The target is the N-terminal domain of glutathione S-transferase Y-2 from Pichia kudriavzevii, and the binder is a 126-residue nanobody.

Target sequence: TFATVYIKPHTPRGDWLASLGQYVGLEIKTVDYKSAEASKFEELFPLKRVPALVTPNGFQLTELIAIVEYIVAKGSKPE

Starting nanobody sequence: QVQLVESGGGLVQAGGSLRLSCAVSGRTSGILMMGWFRQAPGKEREFVATIFWSDGKPLYADSVKGRFTISRDTAKNMVFLQMNSLKIEDTALYYCAVLALIPDPSRPGRRAAEYWGQGTQVTVSS

The predicted pose of the binder on its target:
Amino acid sequence: TFATVYIKPHTPRGDWLASLGQYVGLEIKTVDYKSAEASKFEELFPLKRVPALVTPNGFQLTELIAIVEYIVAKGSKPE
Amino acid sequence: QVQLVESGGGLVQAGGSLRLSCAVSGRTSGILMMGWFRQAPGKEREFVATIFWSDGKPLYADSVKGRFTISRDTAKNMVFLQMNSLKIEDTALYYCAVLALIPDPSRPGRRAAEYWGQGTQVTVSS
């Protein structure tokens, strides 16, 4: 898994981040920020805003535009 | 700024087909992705299909793969959902949605913007 993104599910700004990852050749795991799987979300992101990206080595990124641009920049497919 | 209008919903027998349309008006630059979500009575809204605006590559939810086809007409700023082999469980209110990257008026650069239509009803009968 390239990165995990905490999201509000059932929205373009959430669900489509995994789709964008697939489009650019990256595995993006999306997690509902209110689910049990998101137990670390509020500790990692005190402002509690979604989407919020974290990588396995602990890099954190917030703001939808920044996350979109990061995924595209790390992927292998032109926009 | 951007308005989305769905059409093409209706009543159809199981096994039948429908084609949904979504027209985008207003400021239409910067579209990254368009697509469809649906919400059945008593259920959470769910992703159905999306299309990347630049090259038309589609992605689908597993539940509709092989039965639904999303396509686009960039000249008319429209997206379409061809729904074949419809099942009773496809009954839902279908929403068009857009994710766009637009200029940020408060600073250099862009921001992401999300737009929704009002929904069009699809009812599949036995």

The site is mostly helical, spanning target residues Pro12 to Tyr23 and Leu64 to Val72, with His10 and Thr11 in an adjoining loop. The nanobody meets it with all three CDRs and several framework residues. Numbering is sequential along each chain and follows no antibody scheme. All structures here are computed rather than measured, so every effect on binding is a prediction.

The first variant, p.Phe52Arg in CDR2, is predicted to bind far more weakly than the starting design, which is kept. The binder's phenylalanine rests against target Ser19, Leu20 and Tyr23, whereas the arginine variant cannot be placed reliably. A flexible, charged side chain probably suits this largely nonpolar patch poorly.

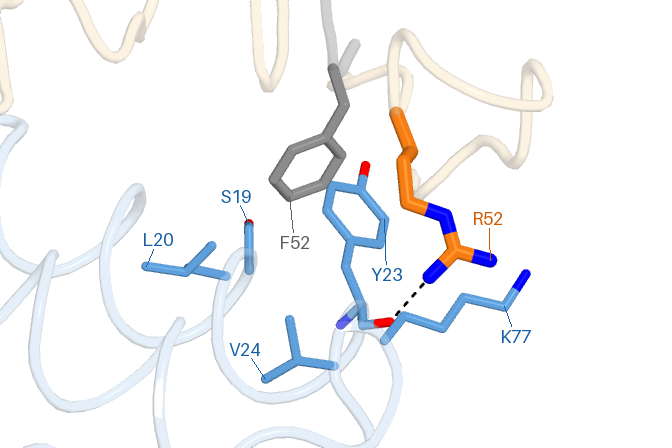
The p.Phe52Arg change, with the old side chain in gray, the new one in orange and target residues, including Ser19, Leu20 and Tyr23, in blue. Throughout, dashed lines are the polar contacts of just the one model drawn; the description keeps to bonds found in a majority of the models.

Together, p.Met34Ala in CDR1 and p.Ser54Arg and p.Leu59Ile in CDR2 are predicted to strengthen binding, and this becomes the best design so far. Arg54 trades the serine's hydrogen bond to target Tyr23 for one to the backbone of target Glu79. Ile59 lies against target Ser19 and Gln22 as leucine did, and position 34 stays at the fringe of target Trp16. No single change can be credited.

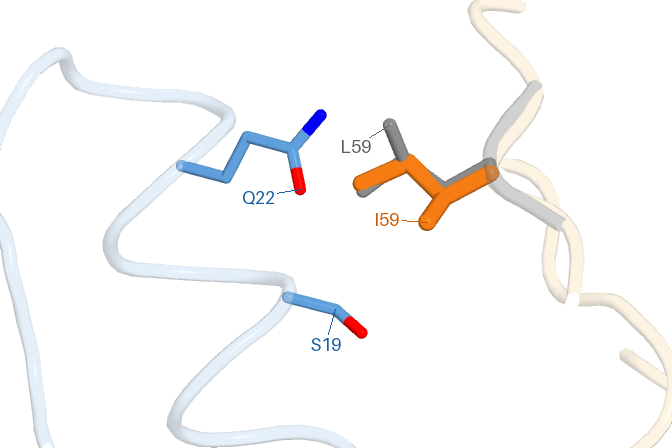
The p.Leu59Ile change beside target Ser19 and Gln22.

With p.Arg111Lys in CDR3, predicted affinity is essentially unchanged, and the change is not kept. Both side chains are positively charged and only graze target Ile65.

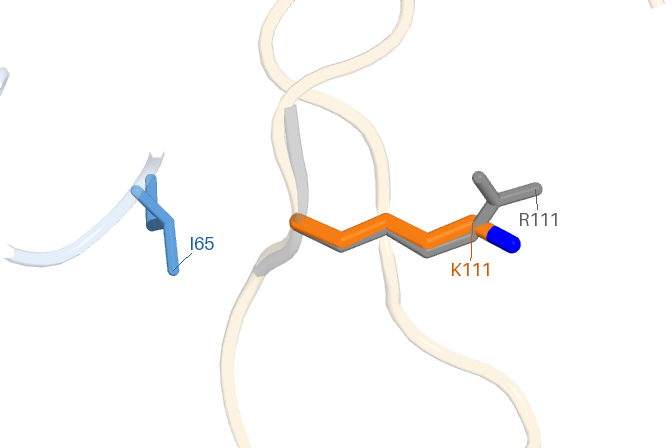
The p.Arg111Lys change beside target Ile65.

Combining p.Ala34Thr, p.Phe52His and p.Leu101Asn is expected to reduce affinity greatly. No dependable binding arrangement emerges. Position 34 is marginal to the interface, but Phe52 covered target Leu20 and Tyr23, and Leu101 in CDR3 covered target Ile65 and Val68. Making both more polar plausibly undermines hydrophobic contact, although their effects cannot be separated.

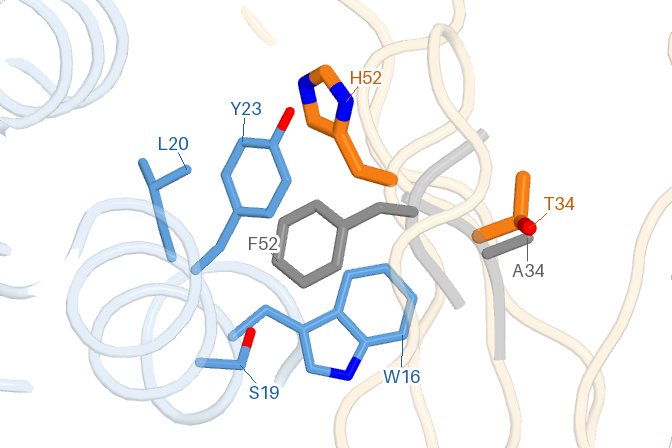
The p.Phe52His and p.Ala34Thr changes with target Trp16, Ser19, Leu20 and Tyr23.

When p.Phe52Leu, p.Arg54Glu and p.Ile59Arg are made in CDR2, the modelled interaction gets much weaker. Leu52 still touches target Ser19 and Tyr23 but not Leu20. Glu54 hydrogen-bonds to target Tyr23, yet sits near the like charge of target Glu79, and Arg59 replaces the isoleucine's packing with a hydrogen bond to target Ser19. The nanobody shifts, and its Phe37 leaves target His10 and Thr11. The new polar contacts apparently do not make up for the lost fit.

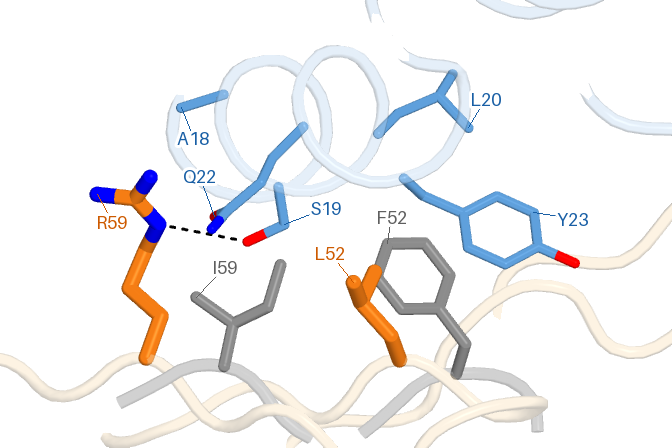
The p.Phe52Leu and p.Ile59Arg changes with target Ser19, Leu20, Gln22 and Tyr23.

A variant carrying p.Leu32Trp in CDR1 with p.Arg111Lys and p.Ala112Ser in CDR3 is predicted to bind more weakly. Trp32 reaches target Val68, which leucine only brushed. Ser112 keeps the alanine's contact with target Leu64 and adds a hydrogen bond to target Arg13, while Lys111 remains peripheral. However, the binder's Arg110 loses its salt bridge to target Glu69, and Arg54 its bond to target Glu79. These losses may outweigh the gains.

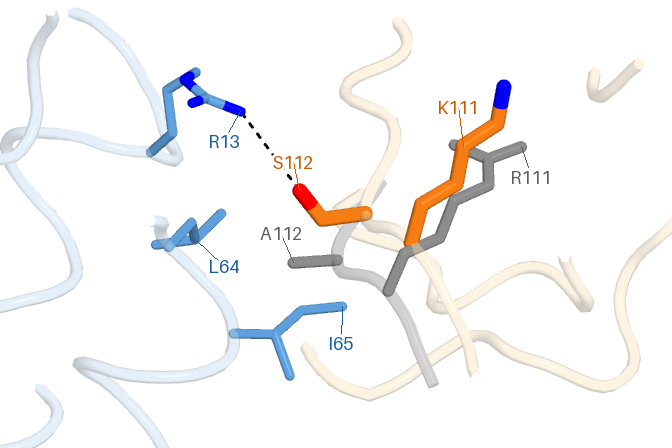
The p.Ala112Ser and p.Arg111Lys changes with target Arg13, Leu64 and Ile65.

The combination of p.Ala34His, p.Val98Ile and p.Leu101Arg is predicted to weaken binding. Positions 34 and 98 hardly reach target Trp16 before or after. Arg101 keeps the leucine's contact with target Ile65 and forms a salt bridge with target Glu69, but gives up Val68. Several binder contacts elsewhere also lapse, including that of Arg54 with target Glu79, so the cause is unclear.

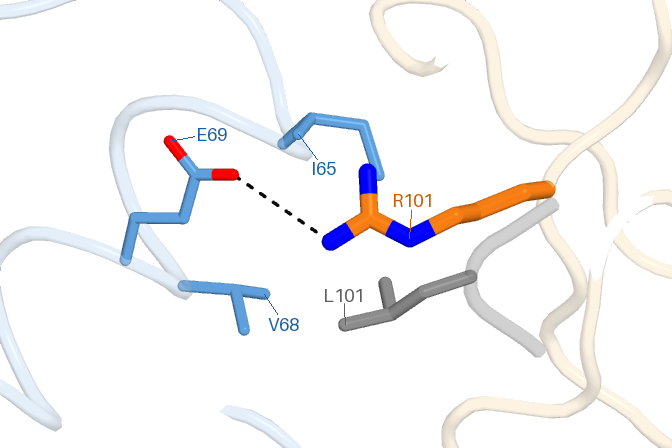
The p.Leu101Arg change with target Ile65, Val68 and Glu69.

Introducing p.Ile102Arg in CDR3 leaves the modelled interaction about as strong as before, and it is not adopted. Neither side chain holds a steady contact with the target, which probably explains the tolerance, although the neighboring Leu101 loses touch with target Ile65.

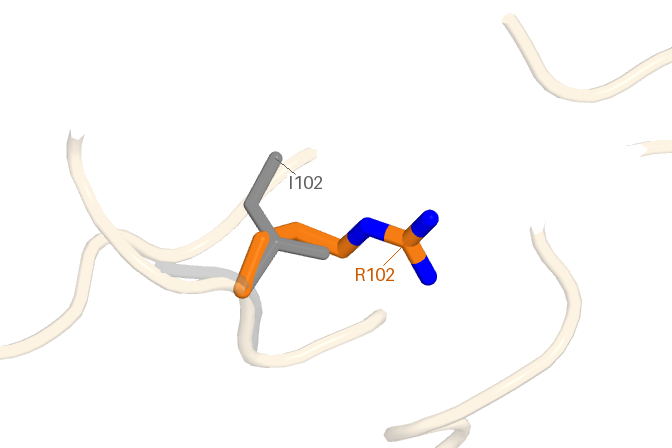
The p.Ile102Arg change, with no target residue close enough to be drawn.

The set p.Phe52Thr, p.Lys57Arg and p.Val98Ala is expected to reduce affinity sharply. The small Thr52 retains target Tyr23 but loses Ser19 and Leu20. Arg57 stays against target Tyr23 and adds a hydrogen bond to the backbone of target Gln22, but like lysine it sits near the positive target Lys77. Position 98 remains marginal. Reduced coverage by residue 52 is a likely contributor, though it is not isolated here.

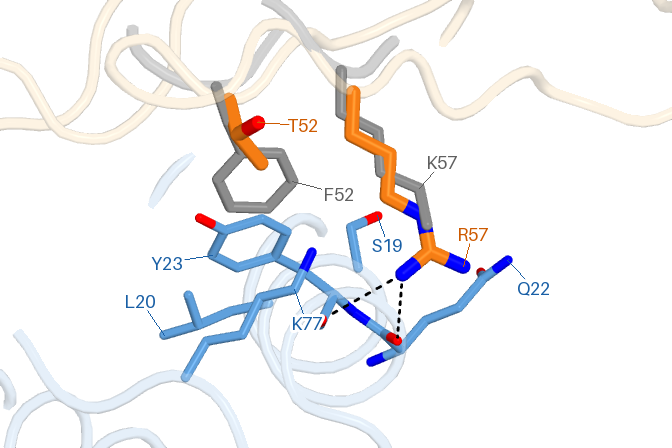
The p.Lys57Arg and p.Phe52Thr changes with target Ser19, Leu20, Gln22, Tyr23 and Lys77.

On its own, p.Asp55Tyr in CDR2 makes the modelled interaction much weaker. The binder's aspartate both touches and hydrogen-bonds to target Tyr23, and tyrosine keeps only the packing. Arg54 also loses its bond to target Glu79. This suggests that the position needs a compact hydrogen-bond acceptor more than added aromatic surface.

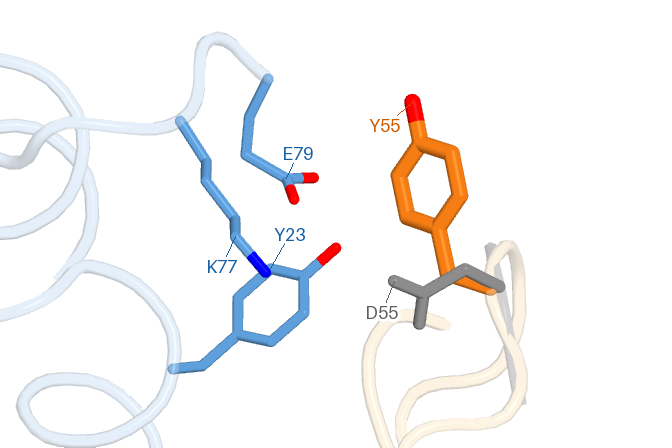
The p.Asp55Tyr change with target Tyr23, Lys77 and Glu79.

The single change p.Arg110Tyr in CDR3 is predicted to weaken binding. Arginine forms a salt bridge with target Glu69, whereas the uncharged tyrosine merely skims target Ile65. Loss of the charge pair is the simplest explanation.

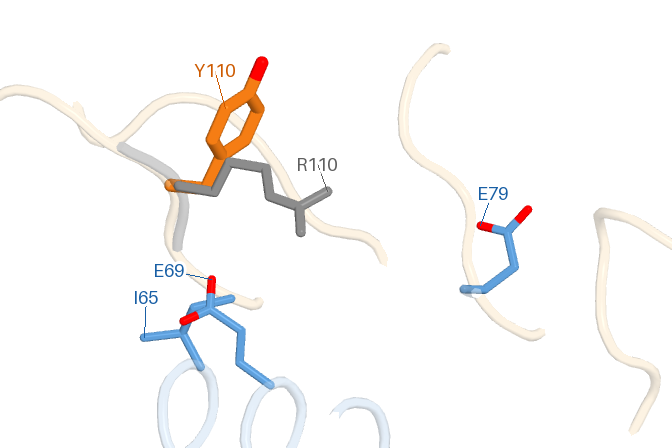
The p.Arg110Tyr change with target Ile65, Glu69 and Glu79.

Pairing p.Lys57Ile in CDR2 with p.Glu114Val in CDR3 is expected to enhance affinity, and both enter the best design so far. Ile57 keeps the contact with target Tyr23 without placing a positive charge near target Lys77. Val114 retains target Pro12 but gives up the glutamate's packing and backbone hydrogen bond with target Arg13. Meanwhile, the binder's Arg54 exchanges its backbone bond with target Glu79 for a salt bridge, Glu44 loses its hydrogen bond to target His10, and Phe52 leaves target Ser19. Relieved repulsion and nonpolar contact at the proline may both help, but neither change is tested alone.

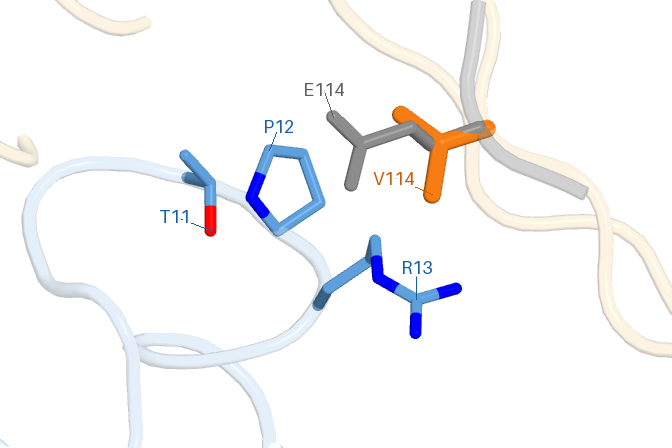
The p.Glu114Val change with target Thr11, Pro12 and Arg13.

With p.Gly35Tyr in CDR1 and p.Val98Glu and p.Arg110Tyr in CDR3, the nanobody is predicted to bind far more weakly. Its position on the target becomes uncertain. The arginine that paired with target Glu69 is gone, and the added bulk at 35 and charge at 98, both on the margin of target Trp16, may compound that loss.

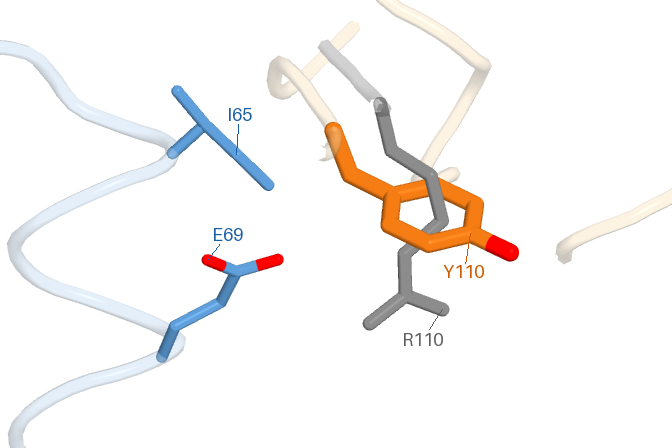
The p.Arg110Tyr change near target Ile65 and Glu69, with the variant overlaid on the earlier design's pose.

Substituting p.Phe52Pro is predicted to weaken binding severely. The modelling yields no trustworthy complex. Proline removes the ring that lay against target Leu20 and Tyr23 and may also distort CDR2. Together with the arginine result, this points to a need for phenylalanine's broad nonpolar face.

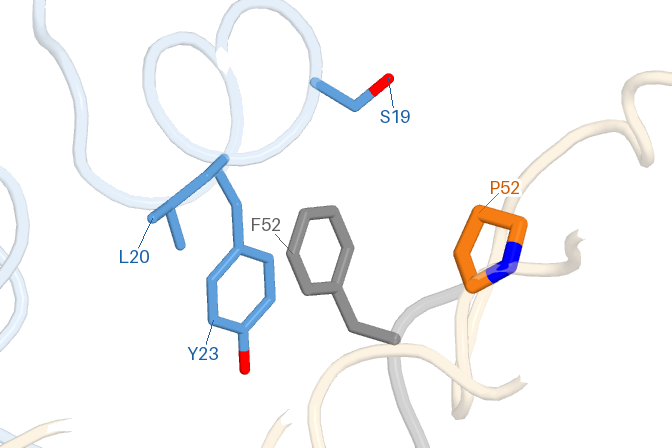
The p.Phe52Pro change with target Ser19, Leu20 and Tyr23.

For p.Ile59Arg, p.Leu99Phe and p.Arg110Lys together, the modelled interaction gets far weaker. The variant finds no well-defined placement, so its contacts cannot be read. The original residues met target Ser19 and Gln22, Trp16, and Glu69, respectively. Added charge at 59, a bulkier ring at 99 or the shorter reach of lysine at 110 could each be responsible.

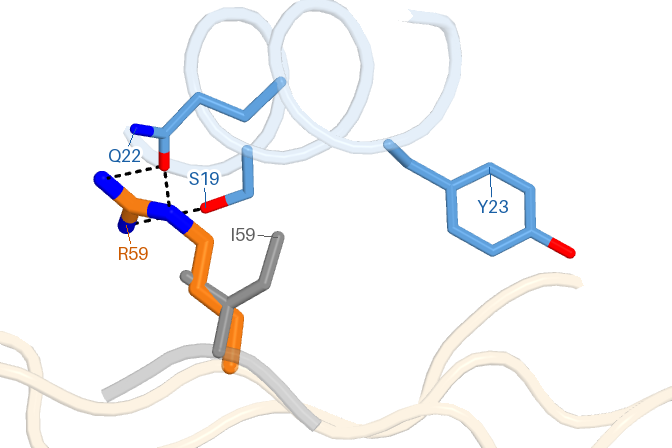
The p.Ile59Arg change with target Ser19, Gln22 and Tyr23.

A variant with p.Gly35Asp, p.Leu99Ile and p.Leu101Trp is expected to reduce affinity substantially. Again, no arrangement on the target is convincing. Gly35 bordered target Trp16, Leu99 rested on it, and Leu101 met target Ile65 and Val68. A charge near the tryptophan or a poorer fit of the reshaped CDR3 side chains might explain the result.

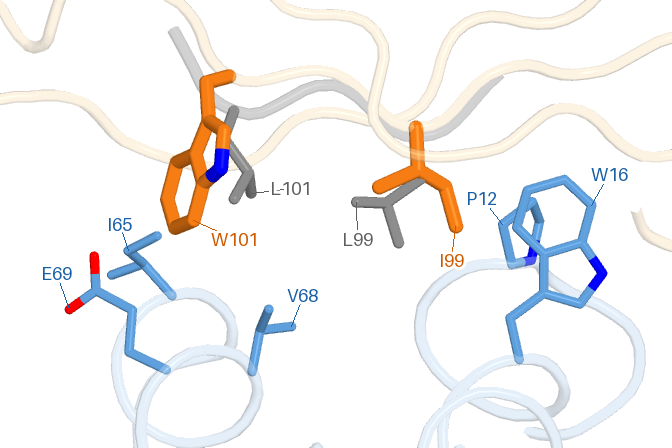
The p.Leu101Trp and p.Leu99Ile changes near target Pro12, Trp16, Ile65, Val68 and Glu69, overlaid on the earlier design's pose.

With p.Leu32Phe in CDR1, the nanobody is predicted to bind more tightly, and this becomes the best design so far. Leucine scarcely reached target Val68, whereas phenylalanine contacts both Leu20 and Val68, even as the binder's Leu101 withdraws from Val68. The ring appears to bridge two hydrophobic parts of the site. The earlier tryptophan also reached target Val68, but without a gain at Leu20 and alongside other changes.

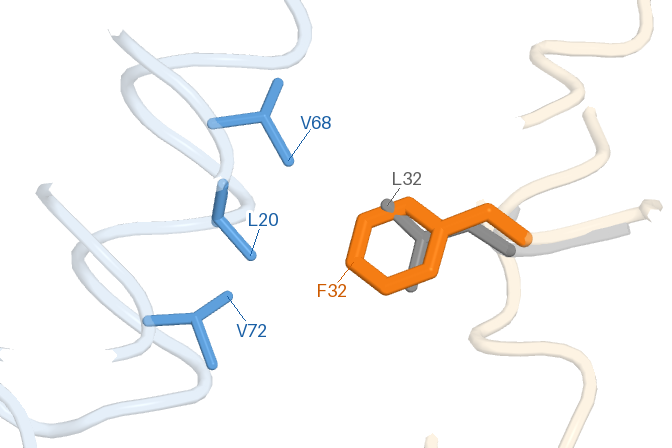
The p.Leu32Phe change with target Leu20, Val68 and Val72.

Making p.Met33Val and p.Gly35Phe in CDR1 is predicted to weaken binding greatly. Val33 largely loses the methionine's contact with target Trp16, while Phe35 presses against target Pro12 and Trp16, where glycine had little contact. The nanobody moves, pulling its Phe37 off target Asp15 and Trp16 and its Phe32 off target Leu20. The new ring may act as a wedge, though the shorter residue 33 could also contribute.

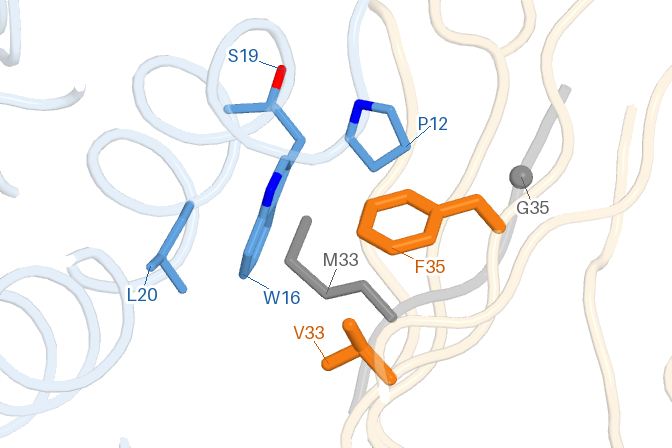
The p.Gly35Phe and p.Met33Val changes with target Pro12, Trp16, Ser19 and Leu20.

The change p.Met33Leu is expected to reduce affinity and is not kept. Leucine touches target Trp16 just as methionine does, and the binder's Phe32 and Leu101 even gain contacts with target Glu79 and Ile65, respectively. The contacts do not explain this result, although unbranched methionine may fit the tryptophan more closely.

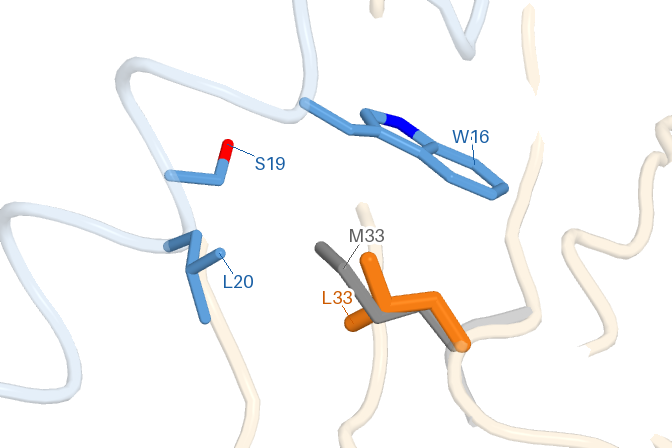
The p.Met33Leu change with target Trp16, Ser19 and Leu20.

The best design overall carries p.Leu32Phe, p.Met34Ala, p.Ser54Arg, p.Lys57Ile, p.Leu59Ile and p.Glu114Val. It is predicted to bind far more tightly than the starting nanobody, and its interface is modelled with confidence.

Final nanobody sequence: QVQLVESGGGLVQAGGSLRLSCAVSGRTSGIFMAGWFRQAPGKEREFVATIFWRDGIPIYADSVKGRFTISRDTAKNMVFLQMNSLKIEDTALYYCAVLALIPDPSRPGRRAAVYWGQGTQVTVSS

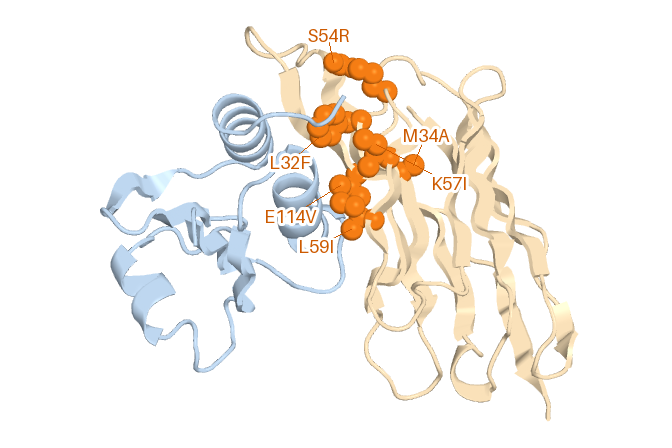
The final complex, with the target in pale blue, the binder in pale orange and side chains that differ from the start as orange spheres.

For this target, the predictions favor a mainly hydrophobic binding surface with well-placed polar contacts. Target Trp16 is surrounded by binder Met33, Phe37, Phe47, Thr50, Ala97 and Leu99, with methionine preferred over leucine at 33. Target Leu20, Tyr23 and Val68 are served by phenylalanines at binder positions 32 and 52, supported by isoleucines at 57 and 59. Binder Val114 and Trp116 cover target Pro12, and Arg45 hydrogen-bonds to target His10, although the framework contacts are never varied. The polar pairs best supported by single changes are binder Asp55 with target Tyr23 and binder Arg110 with target Glu69. Binder Arg54 is retained but makes no clear contact in the final model, and positions 102 and 111 tolerate the substitutions tried.

The predictions argue against replacing binder Phe52, Asp55 or Arg110. Less directly, because the evidence comes from combined changes, they favor keeping Gly35 and the leucines at 99 and 101, and avoiding positive charge at 57 and 59. An added hydrogen bond or salt bridge does not by itself signal tighter predicted binding when existing contacts are lost with it.